# Editing a minibinder against an HTH marR-type domain-containing protein

The target is an HTH marR-type domain-containing protein from Actinomycetes.

Target sequence: MRLVTSRDLTLLFTALAAACETKVRARMAEAGHSEVRTVHGYVFQHLLTGPVRVTDLAGLLGMTPQGASKVAAEMERVGYVARRVSPDDQRARVIEITPYGREAVEAGRAARAAVTEELLGALEAPEEFLDGLTRLSDATGALRDLLARRLRPQ

Starting binder sequence: MTKEEREAEDKEWKALSLRQLEILSGLIEKGLGKELKAMIENAKDPAEILDHLLEAEYEAESDEAKGFLGAMQHNFI

Folding the sequences together gives this model.
Amino acid sequence: MRLVTSRDLTLLFTALAAACETKVRARMAEAGHSEVRTVHGYVFQHLLTGPVRVTDLAGLLGMTPQGASKVAAEMERVGYVARRVSPDDQRARVIEITPYGREAVEAGRAARAAVTEELLGALEAPEEFLDGLTRLSDATGALRDLLARRLRPQ
Amino acid sequence: MTKEEREAEDKEWKALSLRQLEILSGLIEKGLGKELKAMIENAKDPAEILDHLLEAEYEAESDEAKGFLGAMQHNFI
Repeated sequence: MRLVTSRDLTLLFTALAAACETKVRARMAEAGHSEVRTVHGYVFQHLLTGPVRVTDLAGLLGMTPQGASKVAAEMERVGYVARRVSPDDQRARVIEITPYGREAVEAGRAARAAVTEELLGALEAPEEFLDGLTRLSDATGALRDLLARRLRPQ
Repeated sequence: MTKEEREAEDKEWKALSLRQLEILSGLIEKGLGKELKAMIENAKDPAEILDHLLEAEYEAESDEAKGFLGAMQHNFI
């Protein structure tokens, strides 16, 4: 397949999404969180409402049990989560967010806001651009579908 | 969701992942992801694709490749 240049929205959105990830990672590193990964942000979202059973993590994130176990171990090693015995079942283990993990959540919010400001600052008419993006998201359902997949209610 | 709907969704996500990986290979690192492409093609479901993306992101040497592989994960988590 030949890639079409600057007027190809599929190319532009793919490249910009990758650029945003790279820019957020760089700002996270500046804030002392050089080991943060994309998947950690999703785990944090579930942990902000309370501890999560390790065995439930795979289903919440759409990964294999082995993958979920590796992510949990990595986050524990980095210091973002701590394991403890479930208050509901003394043989079940849960992970819960640590103070350092809460710091990473706040740094992530600031990093995403800063990247947003940086990108919009490159535009002559940022509000028109955002309106257009919002209309495309509404027309495709893209953001709605993403949020429904990632942030299961209850 | 029916089995037929799940199978159609799985094929769609697999196709999406392969298209994005082709862009990565062409724009950032030529040849990157040949092994990953085969893993995606052989994955039985989206959860396996996500696992492969996570491993590839961990092992990638450049920030640009990590950024791209991280962005792909949003389609599966």

All structures here, and all gains, losses and neutral effects, are computed rather than measured.

## Step 1: E to T at position 64, A to V at position 71

The variant with T64 and V71 is likely to bind about as well as the starting design. Both edits sit in the binder's helix 4. Position 64 only grazes target T22, before and after. Binder A71 rests against target A17, and the larger valine also reaches A18, but the pair brings no net benefit. The starting design remains the incumbent, the design on which the next edits are made.

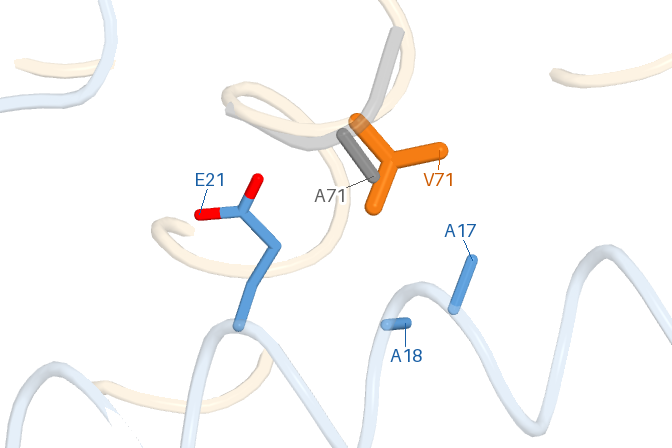
A to V at binder position 71, with the old side chain in gray, the new one in orange, and target A17, A18 and E21 in blue. Throughout, dashed lines are the polar contacts of just the one model drawn; the text counts only contacts that most of the models share.

## Step 2: D to L at position 51, E to Q at position 55

These two edits in helix 3 are expected to weaken binding greatly. Binder D51 lies against target T64 and hydrogen bonds to its backbone and side chain, while binder E55 only brushes target K70. The variant cannot be placed reliably on the target, so its contacts are unknown. Leucine's side chain cannot form hydrogen bonds, which makes it the likelier culprit. Neither edit is kept.

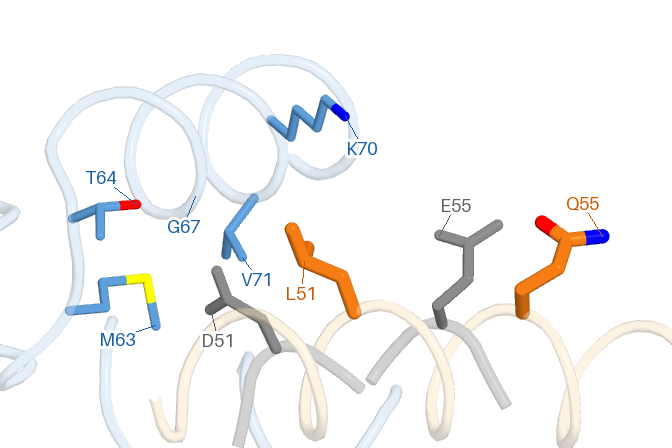
D to L at position 51 and E to Q at position 55, with target M63, T64, G67, K70 and V71.

## Step 3: D to V at position 51

This single edit is expected to leave the complex much weaker. Again the model settles on no reliable arrangement, and this time binder E55 is untouched. Valine, like leucine, offers nonpolar carbon where aspartate offers hydrogen bond acceptors. Together, the two steps suggest that the bonds to target T64 anchor the binder. The incumbent keeps D51.

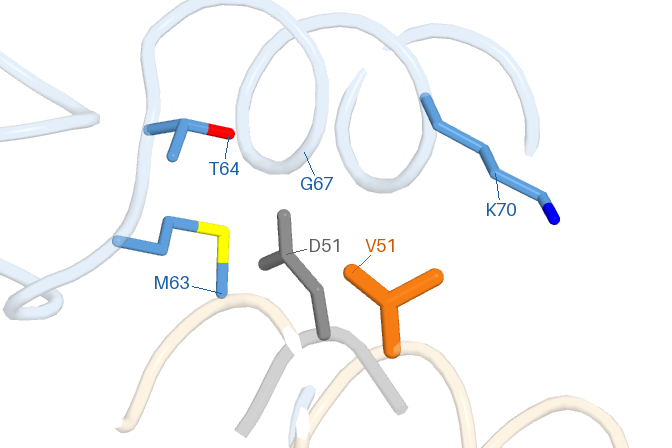
D to V at position 51, with target M63, T64, G67 and K70.

## Step 4: K to E at position 66

In the calculations, this charge reversal in helix 4 is predicted to weaken binding. Binder K66 makes only a glancing contact with target R25, and the glutamate variant has no trustworthy placement. A negative charge near an arginine would ordinarily look attractive, so the contacts do not explain the result. The binder keeps K66.

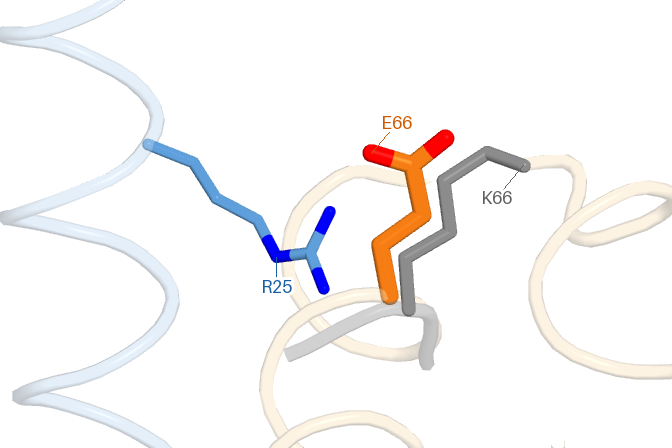
K to E at position 66, with target R25.

## Step 5: L to V at position 54, I to F at position 77

When these edits are modeled, the complex is stabilized. In helix 3, binder V54 keeps leucine's backbone hydrogen bond to target R37 and its packing against V39, and adds contact with target M63. At the binder's C terminus, F77 covers the same target residues as isoleucine: V39, Y42 and L61. Nearby, binder E57 trades its salt bridge with target R37 for a hydrogen bond to target T38, which binder Q73 now touches too.

The aromatic ring may fill its hydrophobic patch better, or the shorter valine may let helix 3 settle differently, but the effects cannot be separated. Both edits enter the incumbent.

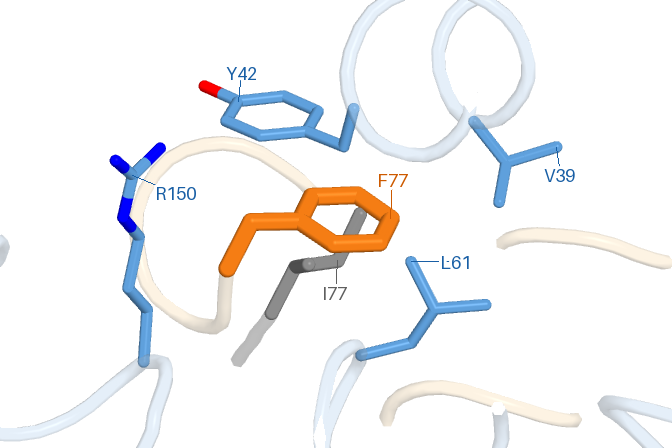
I to F at position 77, with target V39, Y42, L61 and R150.

## Step 6: F to A at position 68

Modeling suggests that with this edit the binder gains a great deal of affinity. Binder F68, in helix 4, presses against target T14, A15 and A18, whereas alanine scarcely reaches A18. Yet contacts appear elsewhere: binder L24 meets target T14, and binder E57 lies against target R37. The ring probably acts as a wedge against the target helix, and removing it lets other residues close in. The A68 variant becomes the incumbent.

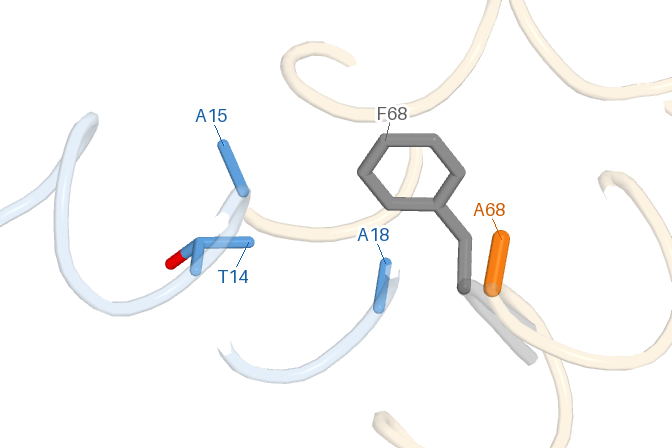
F to A at position 68, with target T14, A15 and A18.

## Step 7: I to W at position 23, E to H at position 57

The variant with W23 and H57 is predicted to bind less avidly than the incumbent. In helix 1, tryptophan keeps isoleucine's contacts with target L11 and T14 and adds T10. In helix 3, histidine touches target R37 and T38 and makes a backbone hydrogen bond to R37, but gives up glutamate's salt bridge with target R25 and its hydrogen bonds to T38. Binder V54 also loses its backbone bond to target R37.

The disrupted polar network is a plausible cause, though tryptophan's bulk may contribute. Both edits are dropped.

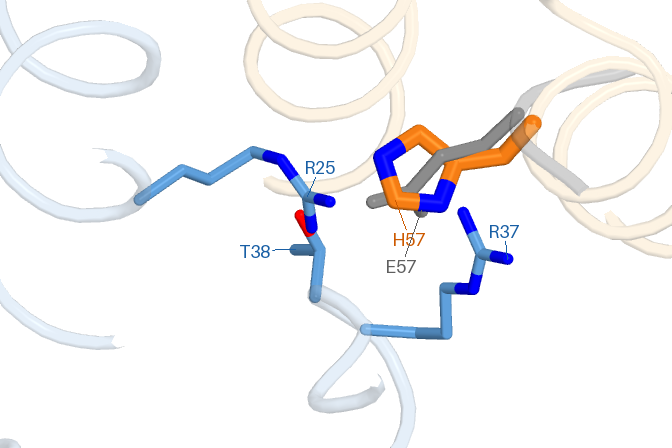
E to H at position 57, with target R25, R37 and T38.

## Step 8: E to L at position 22, E to G at position 64

This pair is expected to weaken binding. Binder position 22, in helix 1, has no lasting contact with the target in either form, and position 64 still only skims target T22. Elsewhere, target R37 loses its hydrogen bond with the backbone of binder V54 and ends up near the like charge of binder K66. The effect may be indirect: glycine tends to loosen helices, and both edits remove negative charge from a binder facing several arginines. The incumbent stands.

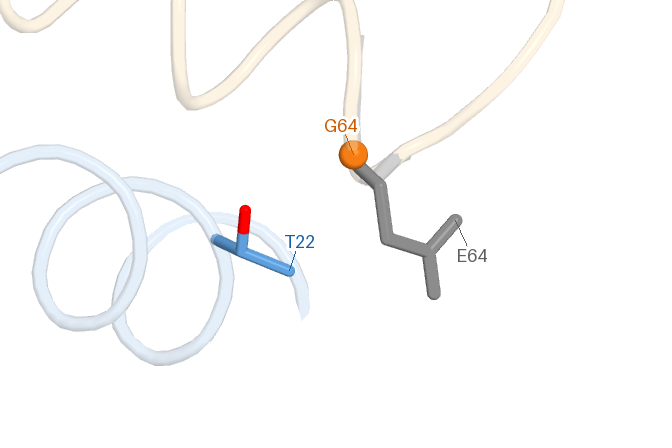
E to G at position 64, with target T22.

## Step 9: L to E at position 24, H to Y at position 74

Together, these edits are expected to weaken the complex. Binder E24 still touches target T14, but puts a charge where leucine offers a nonpolar surface. In helix 4, binder H74 packs against and hydrogen bonds to both target E21 and Y42, while tyrosine engages only E21. Binder E57 also loses its packing on target R37 and sits near the like charge of target E21. Either edit could be responsible, and neither is carried forward.

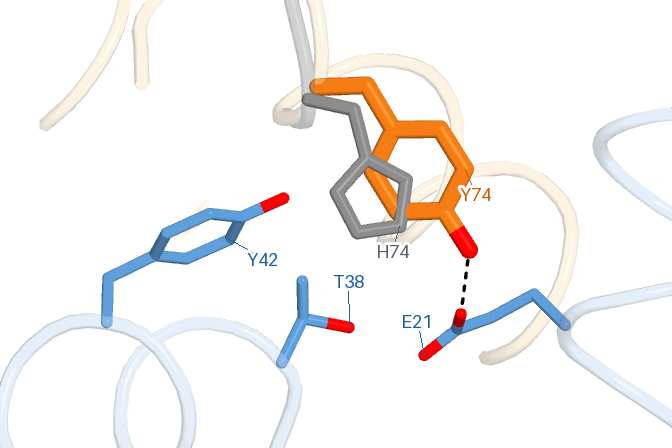
H to Y at position 74, with target E21, T38 and Y42.

## Step 10: I to V at position 23, F to Y at position 77

The calculations predict that these edits leave binding about the same. Binder V23 touches target L11 and T14, as isoleucine does. Binder Y77 stays on target V39, Y42 and L61, though it lacks a backbone hydrogen bond that F77 makes to target R150 in the incumbent. These conservative swaps seem to preserve the packing that matters. The incumbent retains I23 and F77.

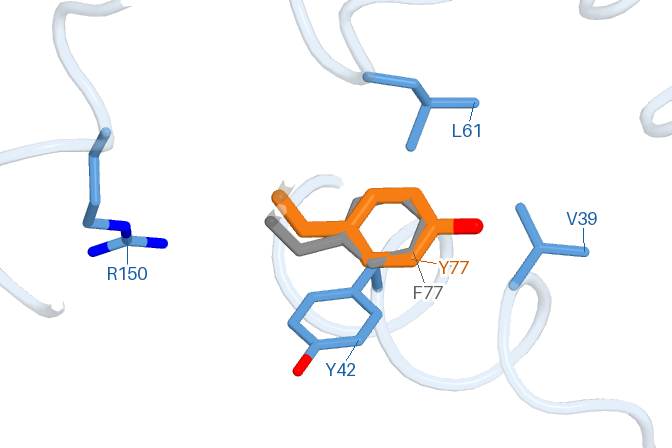
F to Y at position 77, with target V39, Y42, L61 and R150.

## Step 11: W to E at position 13, R to M at position 19

When these helix 1 edits are modeled, the complex is essentially unaffected. Binder W13 leans on target R149, which glutamate hardly reaches. At binder position 19, arginine's faint contact with target D8 gives way to methionine packing against target T10. A loss and a gain may cancel, or both may be minor. Neither edit is adopted.

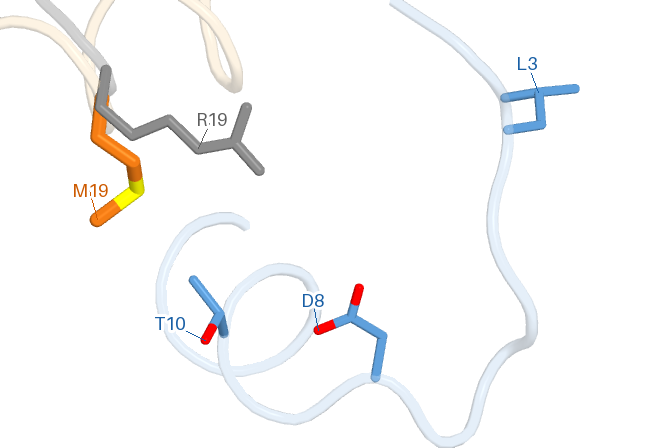
R to M at position 19, with target L3, D8 and T10.

## Step 12: W to K at position 13, P to K at position 46

Modeling suggests that with these two lysines the binder gains affinity. Binder K13 replaces tryptophan's packing on target R149 with a nearby positive charge. In helix 3, binder P46 has no persistent target contact, while K46 sits close to target R152. Like charges should repel, so the contacts do not explain the gain. Replacing proline may steady helix 3, but that edit is never tested alone. Both lysines join the incumbent.

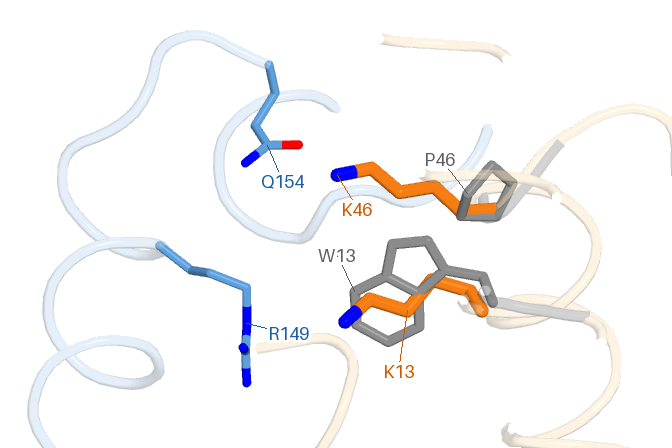
W to K at position 13 and P to K at position 46, with target R149 and Q154.

## Step 13: Y to D at position 58, A to T at position 71

The variant with D58 and T71 is likely to bind about as well as the incumbent. In helix 3, binder Y58 lies against target R37 and E74; aspartate keeps the R37 contact but brings a negative charge near E74. Binder T71 preserves alanine's packing on target A17 and adds hydrogen bonds to the backbone of A17 and A18. Those bonds may offset the repulsion. The incumbent is unchanged.

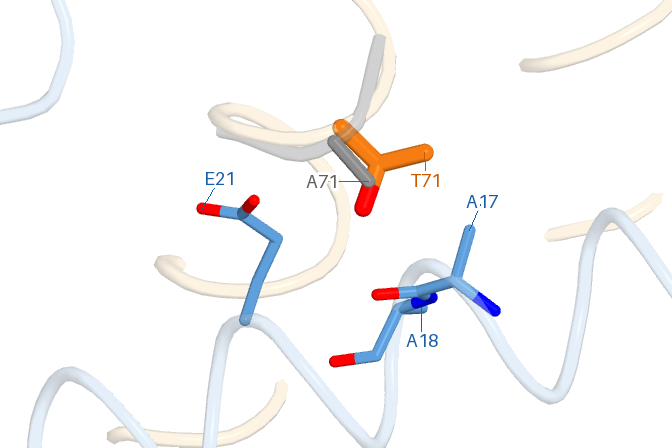
A to T at position 71, with target A17, A18 and E21.

## Step 14: L to I at position 27, E to V at position 48

These edits are expected to leave binding much as it is. In helix 1, binder L27 just reaches target A18, and isoleucine loses even that. In helix 3, position 48 grazes target T64 as either glutamate or valine. Both positions appear peripheral, and neither edit is kept.

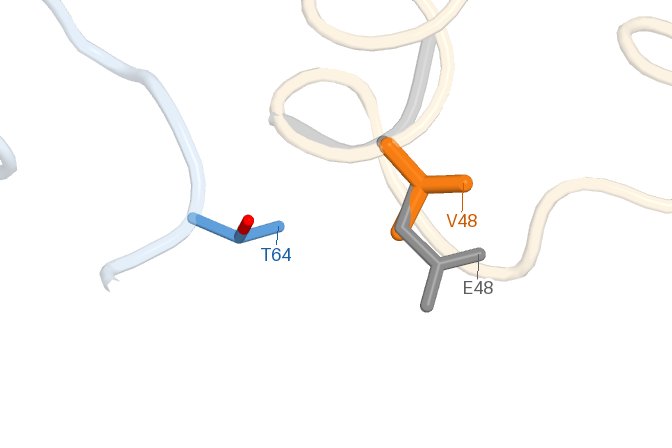
E to V at position 48, with target T64.

## Step 15: E to Q at position 48

This edit is expected to make little difference to the complex. Glutamine removes the charge while keeping a similar shape and the same faint contact with target T64. As with valine, the result suggests that the binder needs no negative charge here. The incumbent stays as it is.

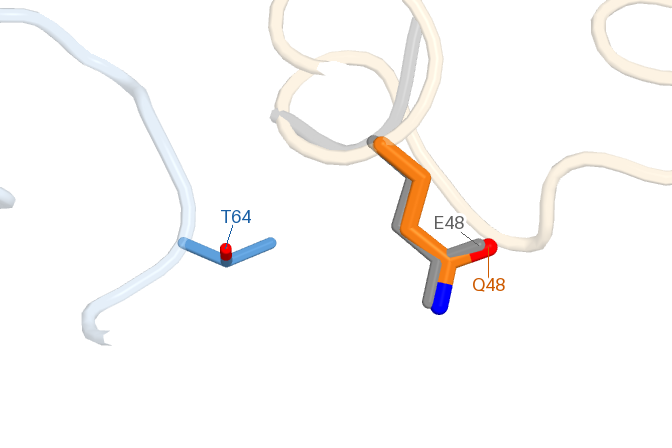
E to Q at position 48, with target T64.

## Step 16: F to M at position 77

In the calculations, this edit is predicted to leave binding roughly unchanged. Methionine covers target V39, Y42 and L61, just as phenylalanine does. The patch therefore seems to accept a sizeable hydrophobic side chain with or without a ring. The incumbent keeps F77.

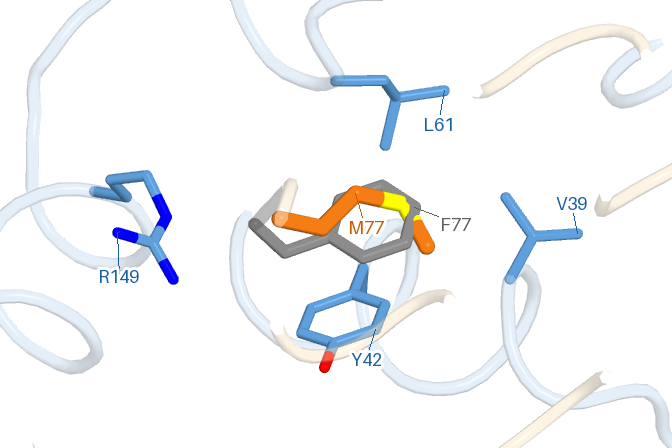
F to M at position 77, with target V39, Y42, L61 and R149.

## Step 17: K to E at position 3, E to D at position 55

Modeling suggests that with these edits the binder retains its affinity. Position 3, in helix 1, makes no sustained target contact either way. Binder E55 only brushes target R37 and K70, whereas D55 forms a salt bridge with K70. Salt bridges exposed to water often add little, which may be the case here. Neither edit is carried forward.

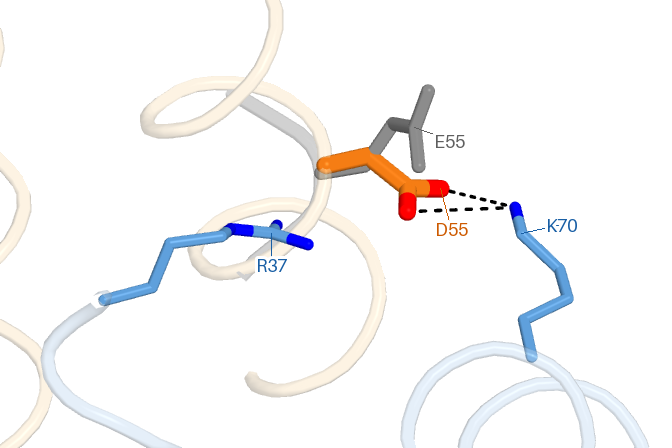
E to D at position 55, with target R37 and K70.

## The final design

The best design overall is the incumbent from step 12, which is predicted to bind far better than the start. It carries W to K at position 13, P to K at position 46, L to V at position 54, F to A at position 68 and I to F at position 77.

Final binder sequence: MTKEEREAEDKEKKALSLRQLEILSGLIEKGLGKELKAMIENAKDKAEILDHLVEAEYEAESDEAKGALGAMQHNFF

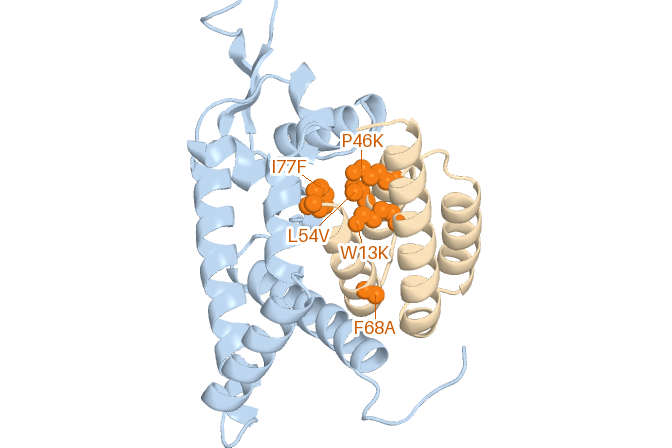
The whole final complex, with the target in pale blue, the binder in pale orange, and side chains that differ from the start as orange spheres.

## What this target wants from a binder

The predictions favor well-placed polar anchors. The clearest is binder D51, which hydrogen bonds to target T64. Binder E57 ties together target R25 and T38, and binder H74 bridges target E21 and Y42, although the evidence for these two comes from paired edits.

Around them, the predictions favor hydrophobic side chains sized to fit. Binder position 77 covers target V39, Y42 and L61, with phenylalanine, methionine and apparently tyrosine serving similarly. Binder A47, L50 and V54 gather around target M63. Isoleucine or valine at binder position 23 suits target L11 and T14, with binder L24 alongside. Position 68 should be small, as alanine there gives the largest predicted gain.

The models argue against a nonpolar replacement for binder D51, a bulky ring at 68 and glutamate at 66. Less certainly, they disfavor a charge at 24 and glycine at 64. They favor lysines at 13 and 46 as a pair despite nearby target arginines, so simple charge matching is an unreliable guide here. Edits at binder positions 3, 27 and 48, which have little or no target contact, and modest enlargements at 71 bring no predicted gain in the combinations tried.